The target, UPF0102 protein AUJ55_10695 from Pseudomonadota: MGLLSHLRGRRGEDQVAQHCQTLGWTILGRNLRGRRGEIDLLALDGEIVVSVEVRLRGTLDQALESLTPTKVRRWIQTTEEMQARFSELWDRSIRLDLLILDRHGRLEHLRNVVQNDPSHPF

The starting binder, a nanobody: DVQLQASGGGSVQAGGSLRLSCVASQNISSSVKMGWYRQVPGSQRERVALIWGGLTNYAGSVEGRFTISRDNAKNSIYLQMNNLKPEDSAVYYCRAIRFGSYWGQGTQVTVSS

Modelled complex:
Amino acid sequence: MGLLSHLRGRRGEDQVAQHCQTLGWTILGRNLRGRRGEIDLLALDGEIVVSVEVRLRGTLDQALESLTPTKVRRWIQTTEEMQARFSELWDRSIRLDLLILDRHGRLEHLRNVVQNDPSHPF
Amino acid sequence: DVQLQASGGGSVQAGGSLRLSCVASQNISSSVKMGWYRQVPGSQRERVALIWGGLTNYAGSVEGRFTISRDNAKNSIYLQMNNLKPEDSAVYYCRAIRFGSYWGQGTQVTVSS
């Protein structure tokens, strides 16, 4: 299926953005690049800055297994690097969410998959 | 959990200076945003100053008069308040922010004309 093989591209990005907008989130940016990583989507959910990582054609188990301490640290650092660019939002907490988009266009949203920095708990 | 203890409040005449201190109960990463907020009775808490790594941000009403600083060795942040005005009178709170937020207890600042 040629169309489904491009879910990571523009169509997949649009579906993720529409999902977040349906939740009432304000999109702050998409495909934001930092020094050591990239954020697929950054949004504001009320008082919280939400960093979204999108997985294509994956399962829940595969997505969770991919969250190694090293990748989690990089995700946190990149999220905070992006937040620093919006000085009016510095006083907002951060939340890291995972979106899994299967080949049939179905979306699973895992909220708050990281509760602390494994190398610096506080 | 981290506990924050603010101190250094008091009474001063307009034009005077005060220095507030906020001590954390444990070492806090420089990645944690910290700041000072203030509240007068009947109003919402307002942001006064934030510090995050080497970056600072101030409310317009205090810019040029207040300076936030951080001493990681002492697990502390400070607010140097110069040229105080009666409208700066408030309870001042310190706050630490990352995945959630933690508030210190307030310290009263009273500026008389």
């Amino acid at each position: 299926m040629g169309l489904l093989s491009h879910l990571r591209g523009r169509r997949g990005e649009d579906q993720v953005a529409q999902h977040c907008q349906t939740l009432g989130w304000t999109i702050l940016g998409r495909n934001l690049r930092g020094r050591r990583g990239e954020i697929d989507l950054l949004a504001l959910d009320g008082e919280i800055v939400v960093s979204v990582e999108v997985r294509l054609r994956g399962t829940l188990d595969q997505a969770l297994e991919s969250l190694t301490p090293t990748k989690v640290r990089r995700w946190i650092q990149t999220t905070e690097e992006m937040q620093a660019r919006f000085s009016e939002l510095w006083d907002r907490s951060i939340r890291l969410d995972l979106l899994i988009l299967d080949r049939h266009g179905r979306l699973e949203h895992l909220r708050n998959v990281v509760q602390n920095d494994p190398s610096h708990p506080f | 959990d981290v506990q924050l203890q603010a101190s250094g409040g008091g009474s001063v005449q307009a034009g005077g200076s005060l220095r507030l201190s906020c001590v954390a109960s444990q070492n806090i990463s420089s990645s944690v945003k910290m700041g000072w907020y203030r509240q007068v009775p009947g109003s919402q808490r307002e942001r006064v100053a934030l510090i995050w790594g080497g970056l600072t941000n101030y409310a317009g009403s205090v810019e040029g008069r207040f300076t936030i600083s951080r001493d990681n060795a002492k697990n502390s942040i400070y607010l140097q308040m110069n040229n105080l005005k009666p409208e700066d009178s408030a309870v001042y709170y310190c706050r630490a922010i990352r995945f959630g937020s933690y508030w210190g207890q307030g310290t009263q600042v009273t500026v008389s004309s």

The site spans a helical surface of the target (I76, E80, Q83, A84, W90), the loop and strand from D91 to I94, and the C-terminal stretch from V114 to F122. The nanobody meets the helical surface chiefly with CDR2 and the chain's end with CDR1, while CDR3 lies along the strand and nearby loops. Residues are numbered sequentially along each chain, without an antibody scheme, and all mutations are in the binder. Every structure here is modelled and every outcome is a computed prediction, with nothing measured. Each design is compared with the working design, the best so far, which is initially the starting nanobody.

L50→E, in CDR2, is predicted to impair binding severely. The leucine lies against the target's W90 and D91, and the mutant yields no reliable model of the complex. Glutamate probably fails on two grounds: it offers the indole less hydrocarbon, and it brings a negative charge up to an aspartate.

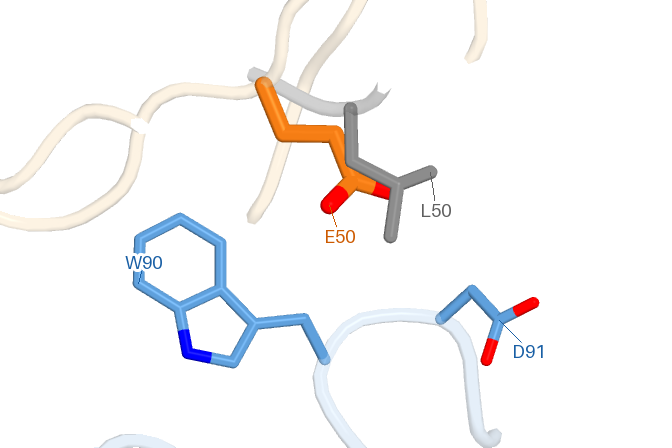
L50→E beside target W90 and D91, with the old side chain gray, the new one orange and target residues blue. In every panel, a dashed line is a polar contact in that particular model; some don't hold up in repeat predictions, and the text doesn't count them.

With F99→H, in CDR3, predicted binding is greatly reduced, and the nanobody has no dependable placement. The phenyl ring rests on target I76 and I94 and along Q115, N116 and D117. Histidine is also flat and aromatic, but it is smaller and more polar, which likely makes it a poor partner for the isoleucines.

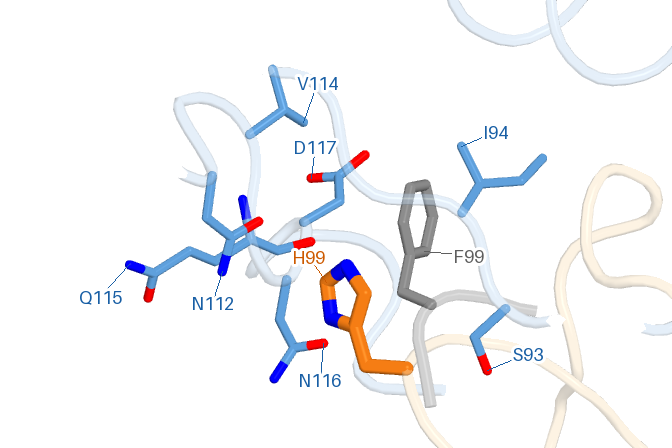
F99→H near target I94, V114, Q115, N116 and D117.

N27→I, in CDR1, leaves predicted binding essentially unchanged. The asparagine only grazes target F122, and the isoleucine makes no lasting contact. Added hydrophobicity seems to bring little where the side chain has nothing to cover, and N27 stays.

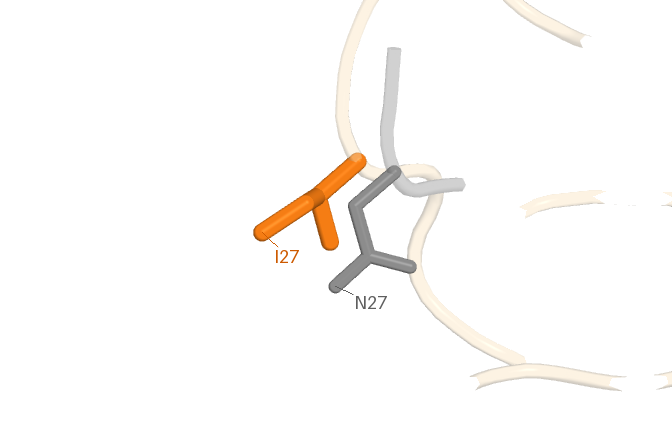
N27→I, with no target residue near enough to be drawn.

S31→G, also in CDR1, makes no appreciable difference to predicted binding. Serine and glycine both just brush target E80, so the hydroxyl appears dispensable. A salt bridge forms elsewhere, between the binder's framework R47 and target D91, but the mutation is not kept.

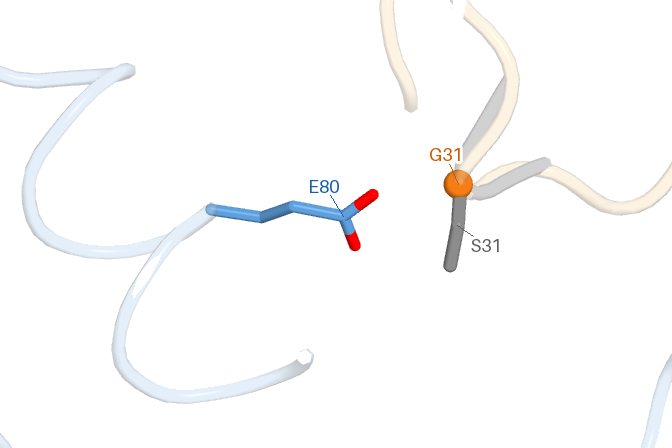
S31→G next to target E80.

L50→K/F99→Y is predicted to destabilize the complex strongly, and no trustworthy arrangement emerges. Lysine might complement target D91, but it replaces the leucine covering W90 with a charged group. Tyrosine adds a hydroxyl to the ring that lies against target I76 and I94. Either change, or both, could be responsible.

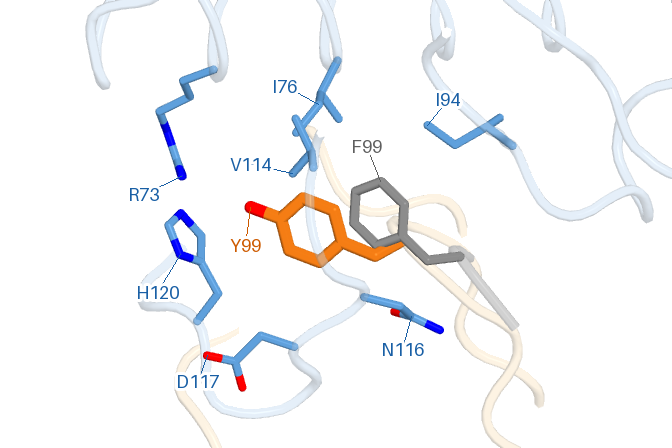
F99→Y among target residues including I76, I94, V114, N116 and D117.

Under L55→I/F99→H the modelled interface deteriorates sharply, with the binder's position left uncertain. The CDR2 mutation only rearranges the branching of a side chain resting on target W90. Since F99→H does comparable harm alone, it is enough to account for the result, and little is learned about isoleucine at 55.

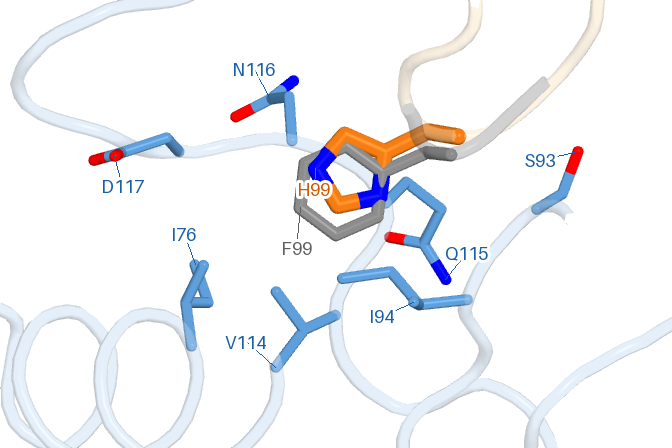
F99→H, laid onto the earlier design's pose, near target I76, I94, Q115, N116 and D117.

For L50→T/T56→S, both in CDR2, predicted binding falls steeply and the complex cannot be modelled with confidence. T56 has only a glancing contact with target W90, whereas L50 sits firmly against W90 and D91. A short, polar threonine may leave the indole poorly covered, although the pairing prevents a firm attribution.

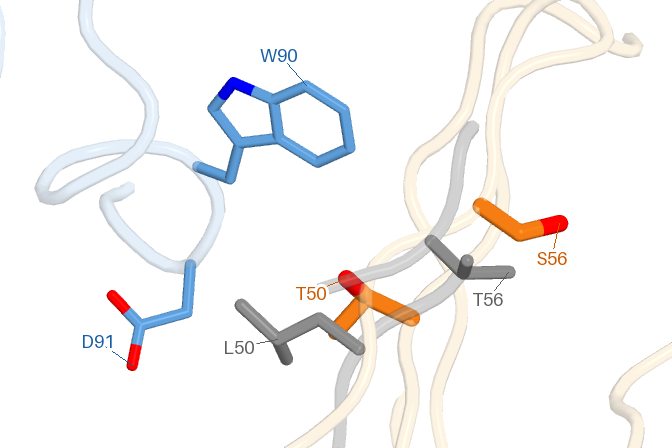
L50→T/T56→S with target W90 and D91.

S29→G/I97→D is predicted to weaken binding greatly, leaving no settled binding mode. In CDR1, glycine removes the side chain that meets target H120 and loosens the backbone. In CDR3, aspartate replaces an isoleucine lying against target D91. Repulsion between the carboxylates is plausible, but the two mutations are not separated.

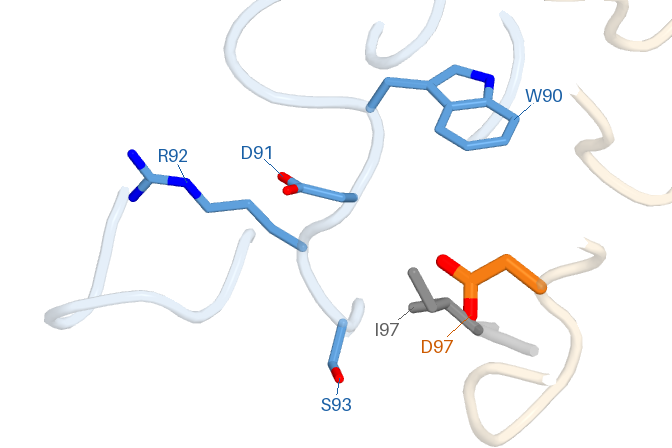
I97→D beside target W90, D91, R92 and S93.

With G100→I/Y102→A, in CDR3, predicted binding is about the same. Isoleucine skims target S93 just as glycine does, while alanine gives up the tyrosine's contact with target F122. The bridge from binder R47 to target D91 appears again. The tyrosine seems expendable, at least in this combination, and neither mutation is adopted.

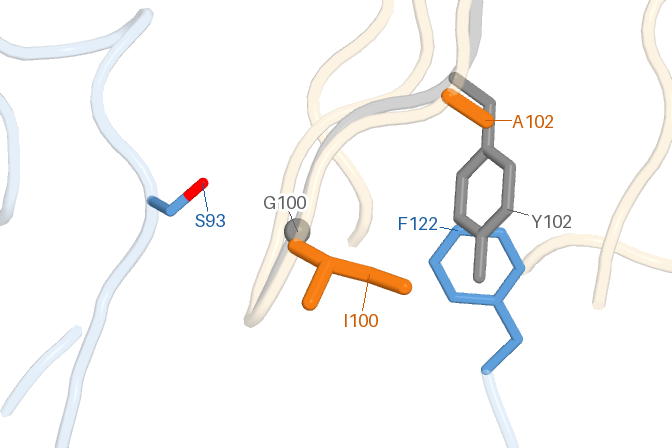
G100→I/Y102→A with target S93 and F122.

N57→G/I97→V has little effect on predicted binding. Glycine in CDR2 loses most of the asparagine's contact with target W90, and valine in CDR3 shifts from target D91 to R92 and S93. The binder's Y37 now hydrogen-bonds to that aspartate, its R47 lies against it, and its S29 forms a backbone hydrogen bond with target F122. Gains and losses may cancel, and the working design stands.

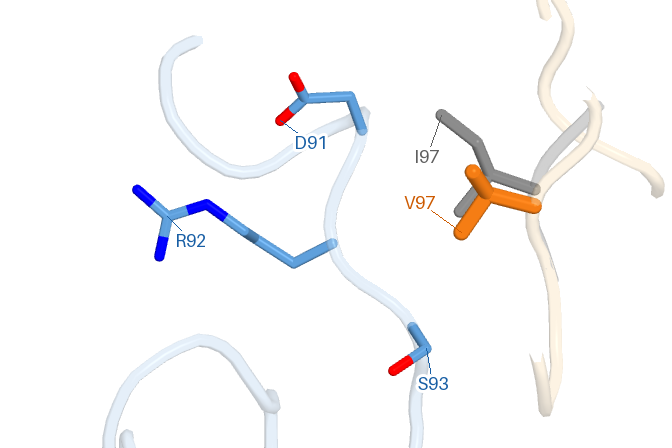
I97→V near target D91, R92 and S93.

N57→Q is predicted to improve binding. Glutamine keeps the contact with target W90 and, being one methylene longer, reaches the backbone of target S87 with a hydrogen bond. Elsewhere, binder R47 bridges to target D91 and binder A96 leaves target F122. That bridge also occurs in designs with no predicted gain, so the new hydrogen bond is the likelier explanation. This becomes the working design.

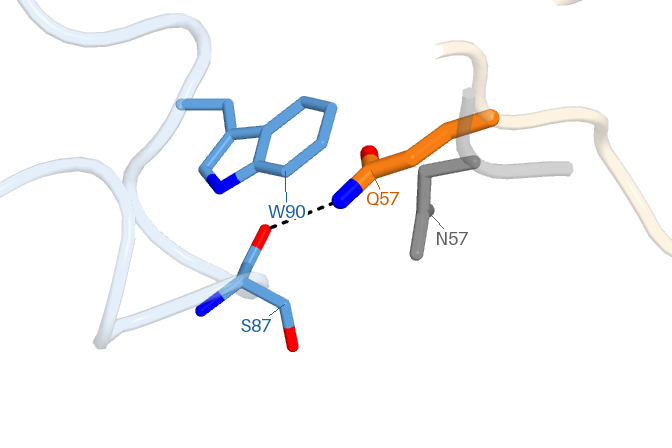
N57→Q beside target S87 and W90.

With I28→L/T56→I, the modelled interface improves. Leucine in CDR1 touches target F122 more lightly than isoleucine does, and position 56 remains at the fringe of target W90. These contacts do not explain the gain, and neither mutation can be credited alone. Both join Q57 in the working design.

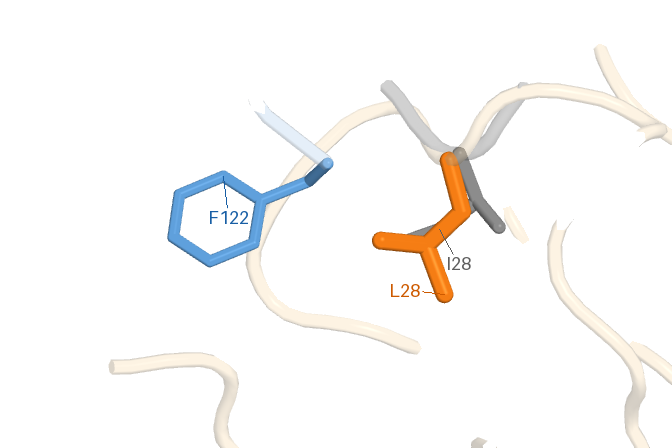
I28→L next to target F122.

R98→Y/F99→Y is predicted to destabilize the complex severely, and no convincing model results. In CDR3, R98 forms salt bridges with target E80 and D117 while its backbone hydrogen-bonds to that of target I94. Tyrosine could in principle keep the backbone bond, but it cannot supply the charge. The neighbouring phenylalanine gains a polar tip at the same time, so the loss cannot be assigned to one position.

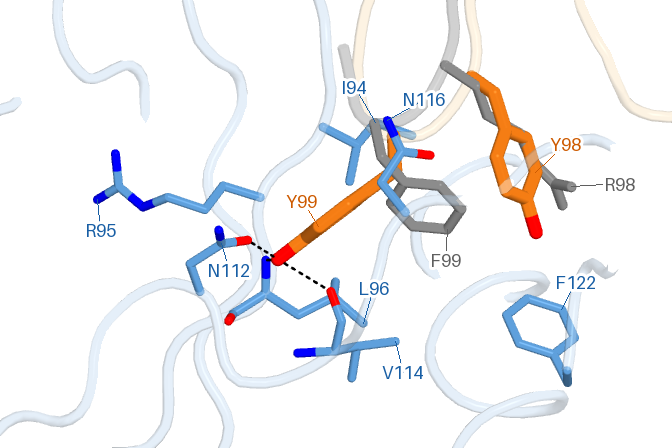
R98→Y/F99→Y near target residues including I94, V114, N116 and F122.

Predicted binding is much reduced by L28→D/I97→K, which leaves the binder without a clear placement. Aspartate puts a charge at the edge of target F122, and lysine replaces the isoleucine lying on target D91 and S93. Both charges have now fared badly at 97, where valine is tolerated. This suggests a preference for compact hydrocarbon, though each substitution comes with a second mutation.

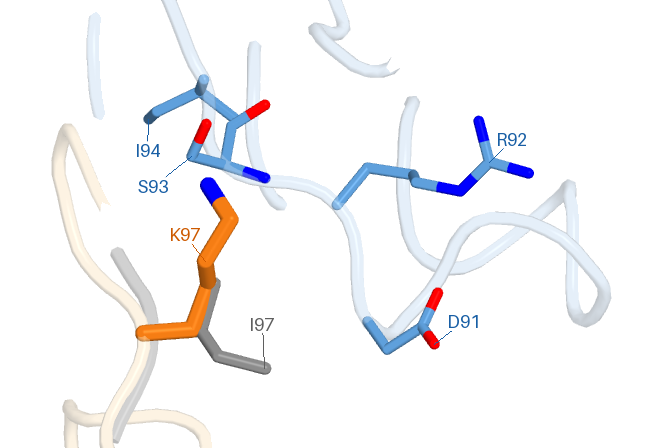
I97→K, laid onto the earlier design's pose, beside target D91, R92, S93 and I94.

L55→R/Q57→N is predicted to stabilize the complex. Arginine keeps the contact with target W90 and extends to A84; its long aliphatic stem and flat guanidinium can both lie against nonpolar surfaces. The restored asparagine still meets W90 but gives up the hydrogen bond to target S87. Broader coverage of the helix may outweigh that loss, although the gain belongs to the pair. Both mutations enter the working design.

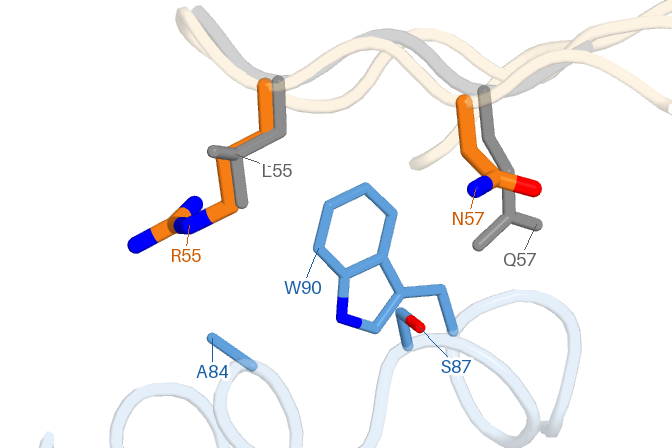
L55→R/Q57→N with target A84, S87 and W90.

K33→R/G54→D leaves predicted binding effectively unchanged. In CDR1, the lysine lies on target W90 and hydrogen-bonds to Q83 and the backbone of R92. Arginine keeps all of this, adding a salt bridge to target E80 and a bond to the W90 backbone, while position 54 in CDR2 stays clear of the target. Binder R47 also reaches the backbone of target S87, and binder R95 bridges to target D91. The cost of taking polar groups out of water may offset these additions, and the pair is set aside.

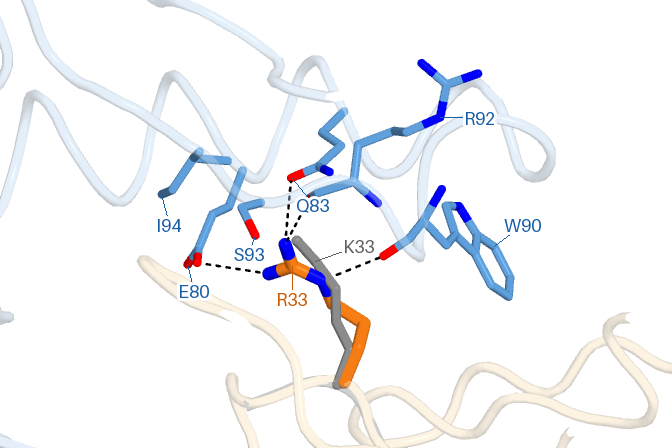
K33→R among target E80, Q83, W90, R92, S93 and I94.

Under R98→M/F99→L the modelled interface deteriorates greatly, and no reliable complex is obtained. Methionine is long and flexible like arginine but has no charge to offer target E80 and D117. Leucine is nonpolar but lacks the broad ring that spans target I76, I94 and Q115 to D117. Hydrophobicity alone appears insufficient for this pair of positions.

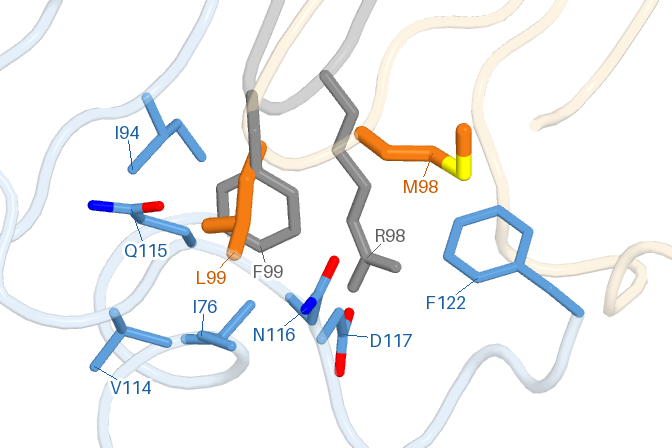
R98→M/F99→L near target residues including I76, I94, Q115, N116 and D117.

K33→H is predicted to impair binding heavily, with the binder's placement unresolved. Histidine is shorter, stiffer and mostly neutral, so it probably cannot lie along target W90 while also reaching Q83 and the R92 backbone. The tolerance of arginine points the same way, toward a long cationic hydrogen-bond donor. K33 stays.

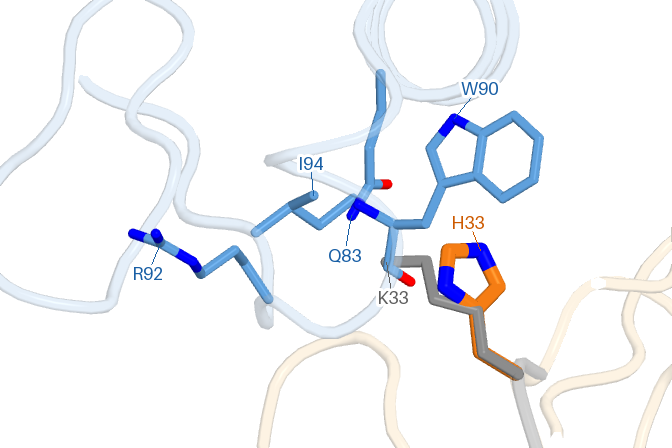
K33→H beside target Q83, W90, R92 and I94.

The best design overall is the one produced by L55→R/Q57→N. It differs from the start by I28→L/L55→R/T56→I, position 57 having returned to asparagine. Its predicted binding is far superior to that of the starting nanobody, and its interface is modelled with confidence.

The final sequence: DVQLQASGGGSVQAGGSLRLSCVASQNLSSSVKMGWYRQVPGSQRERVALIWGGRINYAGSVEGRFTISRDNAKNSIYLQMNNLKPEDSAVYYCRAIRFGSYWGQGTQVTVSS

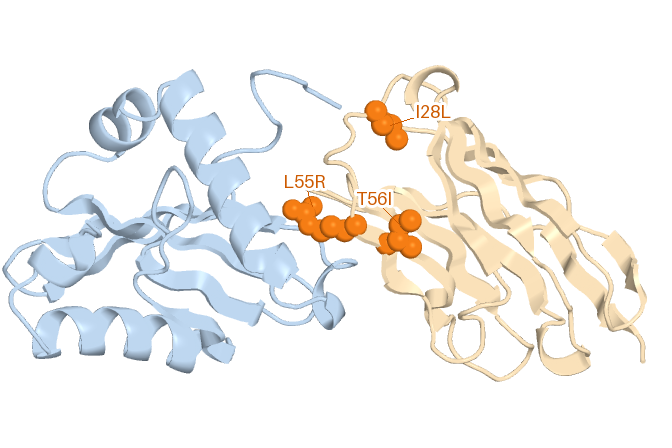
The final complex, with the target pale blue, the binder pale orange and the side chains that differ from the start as orange spheres.

The predictions favor a binder that surrounds the target's W90 and anchors CDR3 beside its I94. Around the tryptophan, they favor leucine at binder position 50 and a long, positive side chain at 33, together with W52, which also covers target E80, Q83 and A84 but is never varied. In CDR3 they favor phenylalanine at 99 against the target's isoleucines, arginine at 98 between target E80 and D117, and a small branched hydrocarbon at 97, although the evidence for 97 and 98 comes only from paired mutations. In the final model, binder Y37, R47 and R95 give target D91 its polar partners, while binder V2, Q26, L28 and S29 gather around target F122.

The predicted gains come from the rim of this core: glutamine at 57, leucine at 28 with isoleucine at 56, and arginine at 55 with asparagine at 57. Binder positions 27, 31, 54, 100 and 102 appear permissive for the substitutions tried. The predictions argue against glutamate at 50 and histidine at 33 or 99 and, less directly, against other polar residues at 50, a charge at 97, or replacing R98 and F99 together. Extra hydrogen bonds and salt bridges do not by themselves ensure better predicted binding.